# Fitting an antibody Fv to a peptidase S26 domain

The site on this peptidase S26 domain-containing protein from Actinomycetota poses a mixed chemical problem. Its strands and loops set aromatic rings and leucines among arginines, a lysine and other polar groups. A binder has to cover the greasy surface while compensating the polar groups for any water they lose.

Target sequence: MFGFSTVVVSGNSMSPAYNQGDFLLIRSLSGQRHTFSIGQVYLVQDPNREGVKLLKRLKESRMEHGIIRYWVEGDSKESNDSRSWGWLEGDKFVGKVLLRYRKG

Starting Fv: VH: QVQLVQSGAEVKKPGSSVKVSCKASGGTSNNYFIHWVRQAPGQGLEWMGIIHIKYGGAYYNQRFKGRVTITADESTSTAYMELSSLRSEDTAVYYCARLGLGPRAVDALDVWGQGTLVTVSS VL: DIVMTQTPLSLSVTPGQPASISCRSSQSLELEVDASNLHWYLQKPGQSPQLLIYEGSNRFSGVPDRFSGSGSGTDFTLKISRVEAEDVGVYYCMQYDEEPFTFGQGTKLEIK

A model of the two together, with the target as the first chain:
């Protein structure tokens, strides 16, 4: 049930790695995935705005009583990410960026 | 029934280039990717790169960056792969294959072209 | 790059007997608990590769139910419950979890 999709980057939170207008190939995730790769860019559900999805880089994971929590940041210093949200659980990870196939 | 039909076999000299075409027919959408994969005689499969048929742009296996150019013509539903500075080790069958998009698409390369043999010899 | 390692590289099977092909990746291919970015192809003699199994365990349309895929994380298996003459060819596993997308070396299946 999980396919591939594409997104067009909006905003600059992942600049310079991904810039506004870039087209990305995304592998959709169910939120049931138990492991994620440090340094990889993911499409994450904004914890504060239902239905809003953001590109963030996984910086750190932490195991706590059998539950893995994740720290994500945009590459830009202006990014609103774990620096204000705190740690996320895996169900917030809804896509994995595989590559940029078109620059904006 | 979607089909991918590739251009015919080619014989090339070292140092030259080759451009292989891959035309899709029988489909109703141009919202898909074409991948290029090659297979040297008696060897396994090697991914070369990808292009979106409608939006263009391409991404290349770094192993071929600088020598491969992948393009697409939406109006004819045709993808092209051009490999330059050919060497004898580039002798291979070159395949195109389709990746569909969306939650109902099969999450794999489900349609393959018939392959195009490129022979590089002096 | 994710390295995909297949074993065995060649196997010879009596018709009607089972066959098993292993694929190991150099890093996890987990997509979700029950799905992996791991796919199986068969290349019959003289033909293009054809999809058999996608996402670890899903049979592609028209693939006989004697073919099954299993495994998770880094270890995956393709099984053929009863090998038939039409199953001859080279089997490849493939990942598209991370570019460059890569294939295993192939496993040649023959009838003995």
């Amino acid at each position: 049930m999980f396919g591939f999709s594409t997104v067009v980057v909006s905003g600059n939170s992942m600049s310079p790695a991904y810039n506004q207008g870039d087209f990305l190939l995304i592998r959709s995730l169910s939120g049931q995935r138990h492991t994620f790769s440090i340094g990889q860019v993911y499409l994450v559900q904004d914890p504060n705005r239902e239905g809003v999805k953001l590109l963030k880089r996984l910086k750190e994971s932490r195991m706590e009583h059998g539950i893995i929590r994740y720290w994500v940041e945009g590459d830009s210093k202006e990014s609103n990410d774990s620096r204000s949200w705190g740690w996320l659980e895996g169900d917030k990870f809804v896509g994995k960026v595989l590559l940029r196939y078109r620059k904006g | 029934q979607v089909q991918l039909v590739q251009s015919g076999a080619e014989v090339k000299k070292p140092g030259s280039s080759v451009k292989v075409s891959c035309k899709a027919s029988g489909g109703t959408s141009n919202n898909y990717f074409i991948h290029w994969v090659r297979q040297a005689p008696g060897q396994g499969l090697e991914w070369m790169g990808i292009i979106h048929i409608k939006y263009g742009g391409a991404y290349y296996n770094q192993r071929f960056k600088g020598r491969v150019t992948i393009t697409a013509d939406e109006s004819t539903s045709t993808a092209y792969m051009e490999l330059s500075s050919l060497r004898s080790e580039d002798t291979a069958v070159y395949y195109c294959a389709r990746l569909g998009l969306g939650p109902r698409a099969v999450d794999a390369l489900d349609v393959w072209g018939q392959g195009t043999l490129v022979t590089v010899s002096s | 790059d994710i390295v995909m390692t297949q074993t065995p590289l060649s196997l010879s099977v009596t018709p009607g007997q089972p066959a098993s092909i292993s694929c190991r990746s150099s890093q996890s291919l987990e997509l979700e608990v029950d799905a992996s970015n791991l796919h199986w192809y068969l290349q019959k003699p003289g033909q293009s590769p054809q999809l058999l199994i996608y996402e670890g365990s899903n049979r592609f349309s028209g693939v006989p139910d004697r073919f099954s895929g299993s495994g998770s994380g880094t270890d995956f298996t393709l099984k053929i419950s009863r090998v038939e003459a039409e199953d001859v060819g080279v089997y490849y596993c493939m990942q598209y979890d991370e570019e460059p997308f890569t294939f295993g070396q192939g496993t040649k299946l023959e009838i003995k």

HC and LC mark the antibody's heavy and light chains, and numbering is sequential along each chain shown. All structures and outcomes here are computed, and none has been confirmed by experiment. Each mutant is built on and compared with the current lead, initially the starting Fv.

## 1. LC V33D

Q: LC V33, in CDR-L1, rests against target H34. How does LC V33D stack up against the current lead?

A: Far behind it in predicted binding, so the lead stays. The mutant cannot be placed reliably on the target, leaving no contacts to explain the drop. The added charge may be hard to accommodate in this particular sequence.

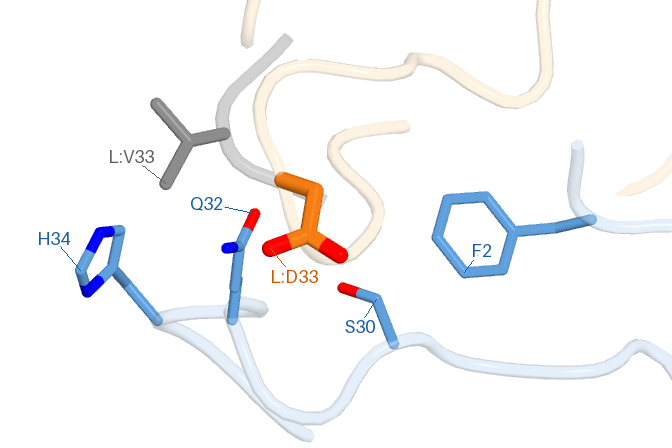
LC V33D laid onto the starting pose near target F2, S30, Q32 and H34, with the old side chain gray, the new one orange and target residues blue. Each close-up shows one of several predicted models, with close polar atoms joined by dashes; some don't hold up in repeat predictions, and the text doesn't count them.

## 2. HC L101K and LC L31V

Q: HC L101, in CDR-H3, touches target F4, while LC L31, in CDR-L1, meets target F2 and R27. Should I worry about combining HC L101K and LC L31V?

A: Yes, binding is predicted to worsen sharply, and neither mutation is kept. No dependable pose emerges. Placing a charge beside a phenyl ring and shortening a leucine could each spoil hydrophobic packing, but their effects cannot be separated.

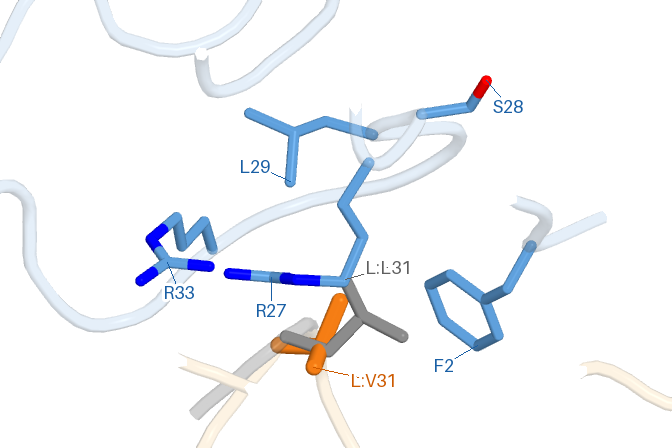
LC L31V beside target F2, R27 and R33.

## 3. LC S28A and LC D97T

Q: LC S28, in CDR-L1, grazes target T35. LC D97, in CDR-L3, holds target K96 through a salt bridge and a backbone hydrogen bond. Do LC S28A and LC D97T together compromise binding?

A: Yes, predicted binding is badly compromised, and the lead is unchanged. The pose is too uncertain to read. Neutral threonine cannot form the salt bridge, which makes LC D97T the likelier cause, though it is not tested alone.

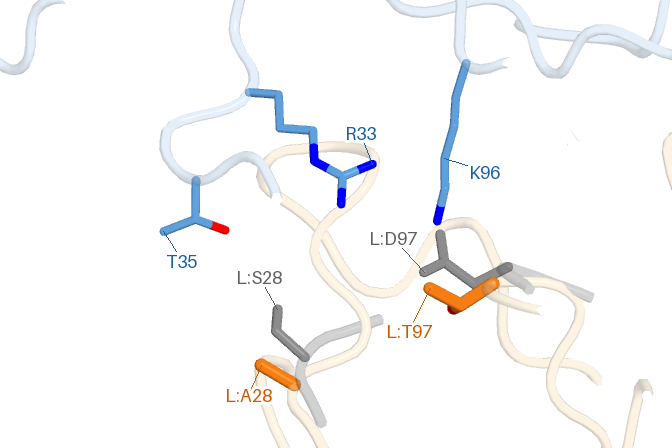
LC D97T and LC S28A laid onto the starting pose, with target R33, T35 and K96.

## 4. LC Y96S

Q: LC Y96, in CDR-L3, lies against target F4. How does LC Y96S compare with the current lead?

A: Roughly level in predicted binding, so tyrosine stays. Serine only brushes target F4 and L98, and LC F101 loses touch with target L98 and L99. Since removing the ring costs so little, tyrosine may offer little net benefit here.

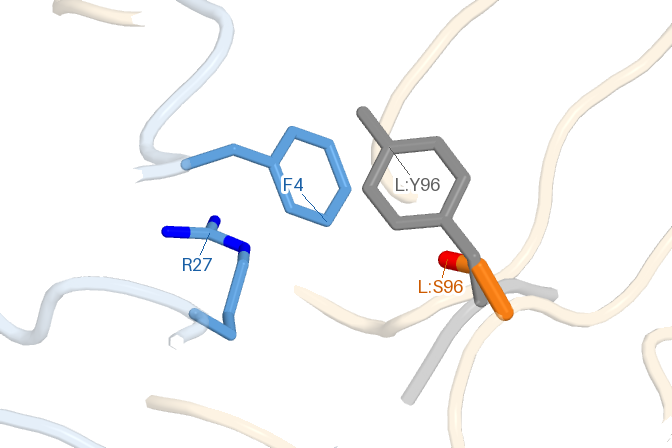
LC Y96S with target F4 and R27.

## 5. LC N37D

Q: LC N37, in CDR-L1, forms a hydrogen bond with target R27. Is LC N37D cause for concern?

A: No, it is predicted to enhance binding, and this mutant becomes the current lead. The hydrogen bond turns into a salt bridge, and LC E30 gains contact with target H34. Aspartate has nearly the shape of asparagine, so it probably adds attraction to the arginine without needing extra room.

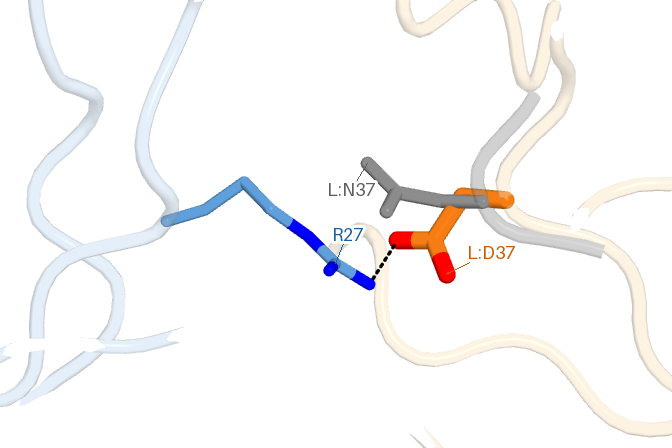
LC N37D with target R27.

## 6. LC E32F

Q: LC E32, in CDR-L1, leans on target F2 and hydrogen-bonds to target S30. Tell me if LC E32F compromises binding.

A: Yes, modelled binding falls steeply, and glutamate is retained. Phenylalanine touches target Q32 in place of the old partners, while HC F33 parts from target T6. The ring cannot replace the hydrogen bond and may be too bulky to sit where glutamate does.

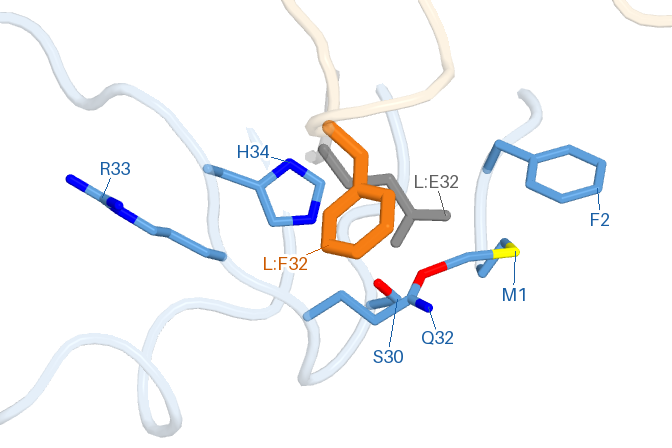
LC E32F among target F2, S30, Q32 and their neighbours.

## 7. LC Y96L

Q: LC Y96 still contacts target F4. Where does LC Y96L stand against the current lead?

A: Ahead of it in predicted binding, and the mutation is carried forward. Leucine keeps the contact with target F4. Elsewhere, LC E30 gains hydrogen bonding to target T35, including its backbone, and HC F33 leaves target T6. Leucine plausibly fits better than the larger tyrosine while supplying hydrophobic surface that serine lacks.

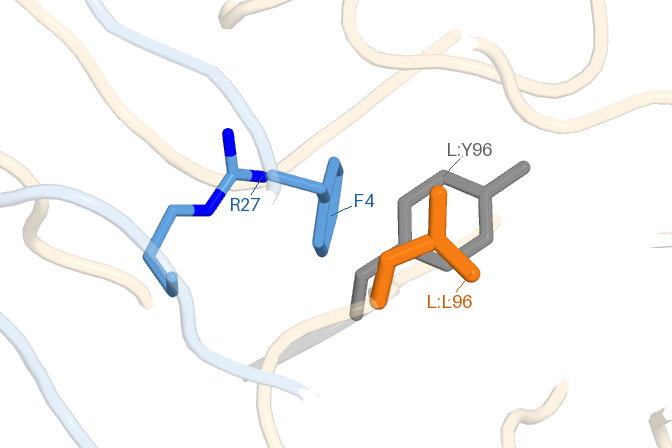
LC Y96L with target F4 and R27.

## 8. LC E99W

Q: LC E99, in CDR-L3, sits against target L99. Should I be worried about LC E99W?

A: Yes, binding is expected to be much weaker, so the lead holds. Tryptophan still reaches target L99, but HC I50 and LC F101 no longer do. LC E30 also loses its bond to the backbone of target T35, though HC F33 regains target T6. The large indole probably crowds its neighbours away from the leucine.

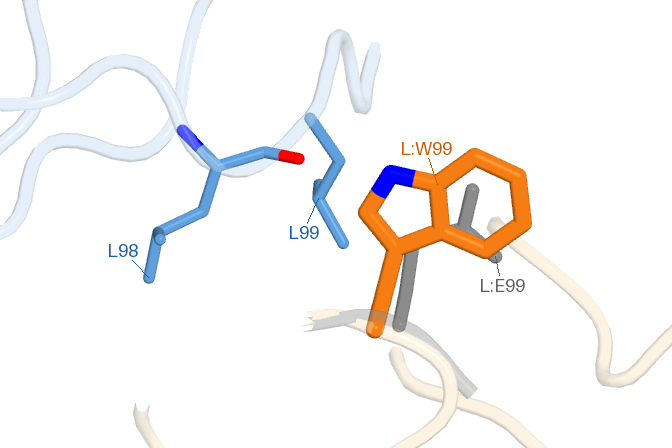
LC E99W beside target L98 and L99.

## 9. HC G57S and LC E32T

Q: HC G57, in CDR-H2, skims target Y101 and R102. LC E32 touches target F2 and Q32 and hydrogen-bonds to target S30. Does binding suffer with HC G57S plus LC E32T?

A: Yes, it is predicted to weaken, and both mutations are set aside. Serine presses closer to target Y101 and R102, but their backbone hydrogen bonds with HC A58 and HC Y55 disappear. Threonine contacts target F2 and R33 without bonding to target S30, and LC E30 loses its backbone bond to target R33. The lost hydrogen bonds may outweigh the new packing, with either mutation potentially responsible.

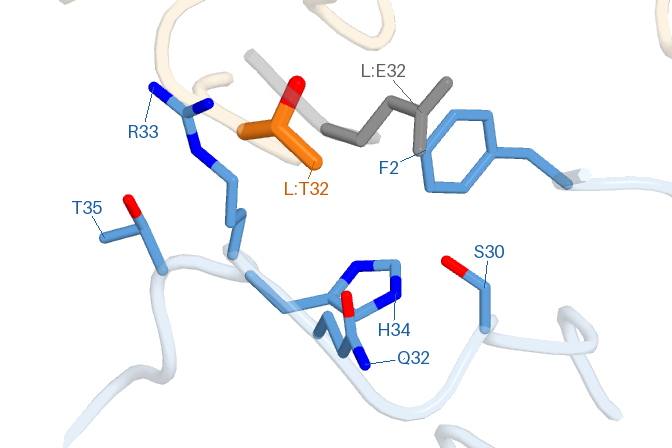
LC E32T among target F2, S30, Q32 and R33.

## 10. HC F33S

Q: HC F33, in CDR-H1, nestles against target L25 and Y101. How does HC F33S measure up to the current lead?

A: Far behind it in computed binding, so phenylalanine stays. Serine touches target Y101 but not L25, and LC E30 loses its bond to the backbone of target T35. New contacts from HC I50 to target Y101 and HC Y55 to target T6 apparently cannot replace the ring's hydrophobic coverage.

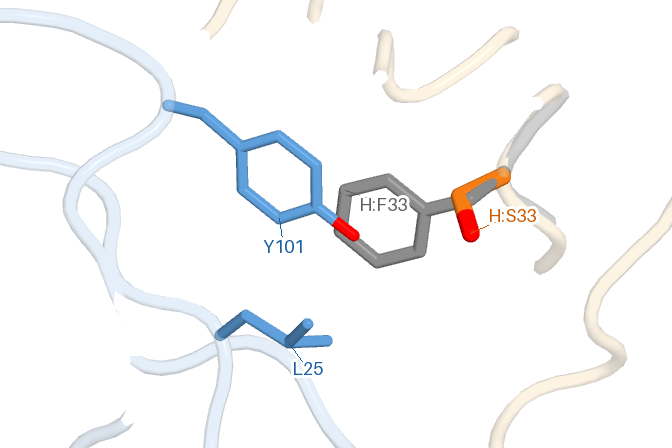
HC F33S with target L25 and Y101.

## 11. LC F101Y

Q: LC F101, in CDR-L3, rests on target L99. Need I worry that LC F101Y will hurt binding?

A: Yes, a large loss is predicted, and the mutant is dropped. Tyrosine keeps the contact, but HC I50 separates from target L99 and LC E30 stops hydrogen-bonding to target T35. The added hydroxyl may be costly to bury among leucines, or may nudge the chains out of position.

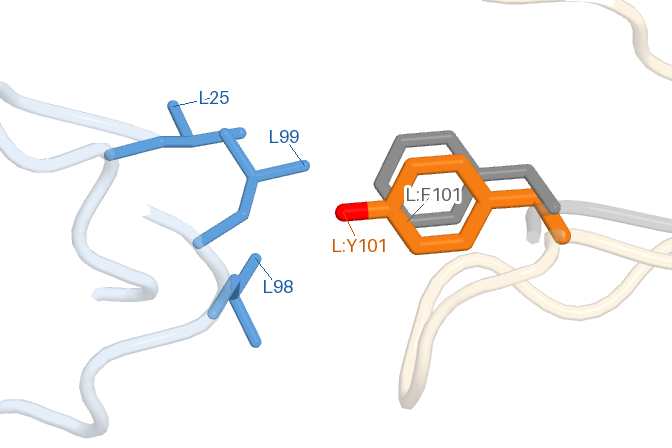
LC F101Y near target L25, L98 and L99.

## 12. LC L96P

Q: LC L96 is in contact with target F4. Tell me whether LC L96P compromises binding.

A: Yes, severely in the prediction, so leucine remains. Proline makes only glancing contact with target F4 and L98. HC I50 loses target L99, and LC E30 loses its bond to the backbone of target T35. Serine's similarly faint contact is tolerated in mutant 4, so proline's rigid backbone and missing amide hydrogen are the likelier trouble.

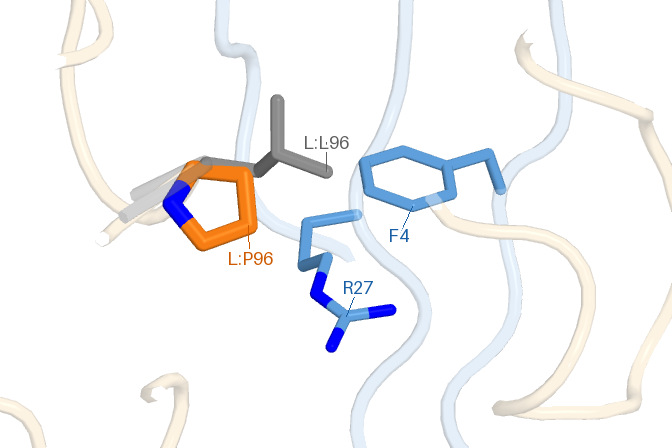
LC L96P with target F4 and R27.

## 13. LC V33D and LC E99T

Q: LC V33 now shares a backbone hydrogen bond with target Q32 and touches target H34, while LC E99 meets target L99. How does LC V33D with LC E99T stack up against the current lead?

A: Ahead of it in predicted binding, and both mutations join the lead. Aspartate hydrogen-bonds to target H34 and threonine stays against target L99, although LC E55 loses its salt bridge to target R27.

LC V33D alone fares very poorly in mutant 1, so context evidently matters. LC E99T may offset the added negative charge, or LC N37D and LC Y96L may steady the pose. Neither new mutation can be credited separately.

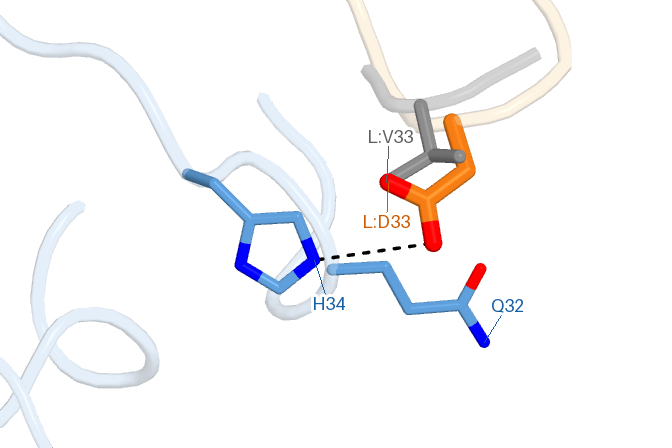
LC V33D with target Q32 and H34.

## 14. HC I50L

Q: HC I50, in CDR-H2, abuts target L99. Should HC I50L worry me?

A: No, it seems to leave predicted binding about the same, and the lead keeps isoleucine. Leucine also reaches target L99, though LC F101 loses that contact. These similarly sized hydrophobic residues appear to do much the same job.

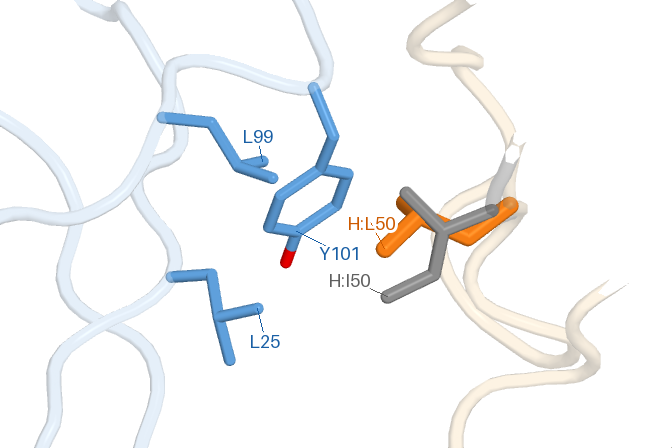
HC I50L near target L25, L99 and Y101.

## 15. HC D107E

Q: HC D107, in CDR-H3, lies against target F4 and R27 and forms a salt bridge with the arginine. Does HC D107E compromise binding?

A: Yes, modelled binding declines, and aspartate stays. Glutamate keeps the salt bridge, touches target G3 and F4, and bonds to the backbone of that glycine. LC E55 also regains its bridge to target R27. However, LC E30 loses backbone hydrogen bonds with target R33 and H34, and LC F101 leaves target L98. The longer side chain may gain locally while displacing the light chain.

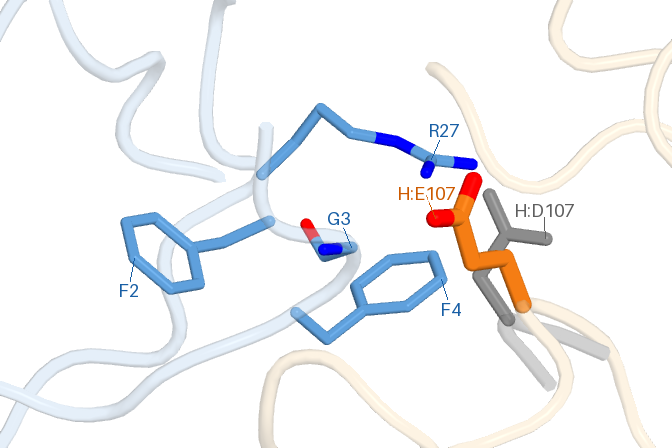
HC D107E with target F2, G3, F4 and R27.

## What the predictions favor

The best design overall is mutant 13, which carries LC V33D, N37D, Y96L and E99T with an unchanged HC. Its interface is confidently modelled, and its predicted binding is far better than that of the starting Fv.

Final Fv: VH: QVQLVQSGAEVKKPGSSVKVSCKASGGTSNNYFIHWVRQAPGQGLEWMGIIHIKYGGAYYNQRFKGRVTITADESTSTAYMELSSLRSEDTAVYYCARLGLGPRAVDALDVWGQGTLVTVSS VL: DIVMTQTPLSLSVTPGQPASISCRSSQSLELEDDASDLHWYLQKPGQSPQLLIYEGSNRFSGVPDRFSGSGSGTDFTLKISRVEAEDVGVYYCMQLDETPFTFGQGTKLEIK

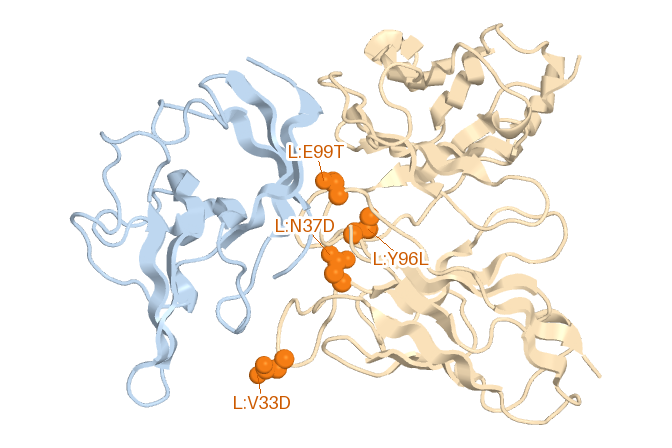
The final complex, with the target pale blue, the binder pale orange and side chains that differ from the start as orange spheres.

On the target's strands, the predictions favor closely fitted hydrophobic side chains. Target F4 is covered by HC L99, HC L101 and LC L96, and target L25 and Y101 suit phenylalanine at HC 33. Target L98 and L99 suit phenylalanine at LC 101, with isoleucine or leucine at HC 50.

The basic residues favor short acids: aspartates at LC 37 and HC 107 for target R27, and probably at LC 97 for target K96. The target loop from S30 to T35 takes hydrogen bonds from LC E30, E32 and D33, the last favored only alongside LC T99 in the later background. Backbone bonds from HC Y55, A58 and G102 appear to help hold the pose.

The predictions argue against proline at LC 96, tryptophan at LC 99, tyrosine at LC 101, phenylalanine at LC 32, serine at HC 33 and a longer acid at HC 107. They favor side chains that match their partner's chemistry and fit the space available.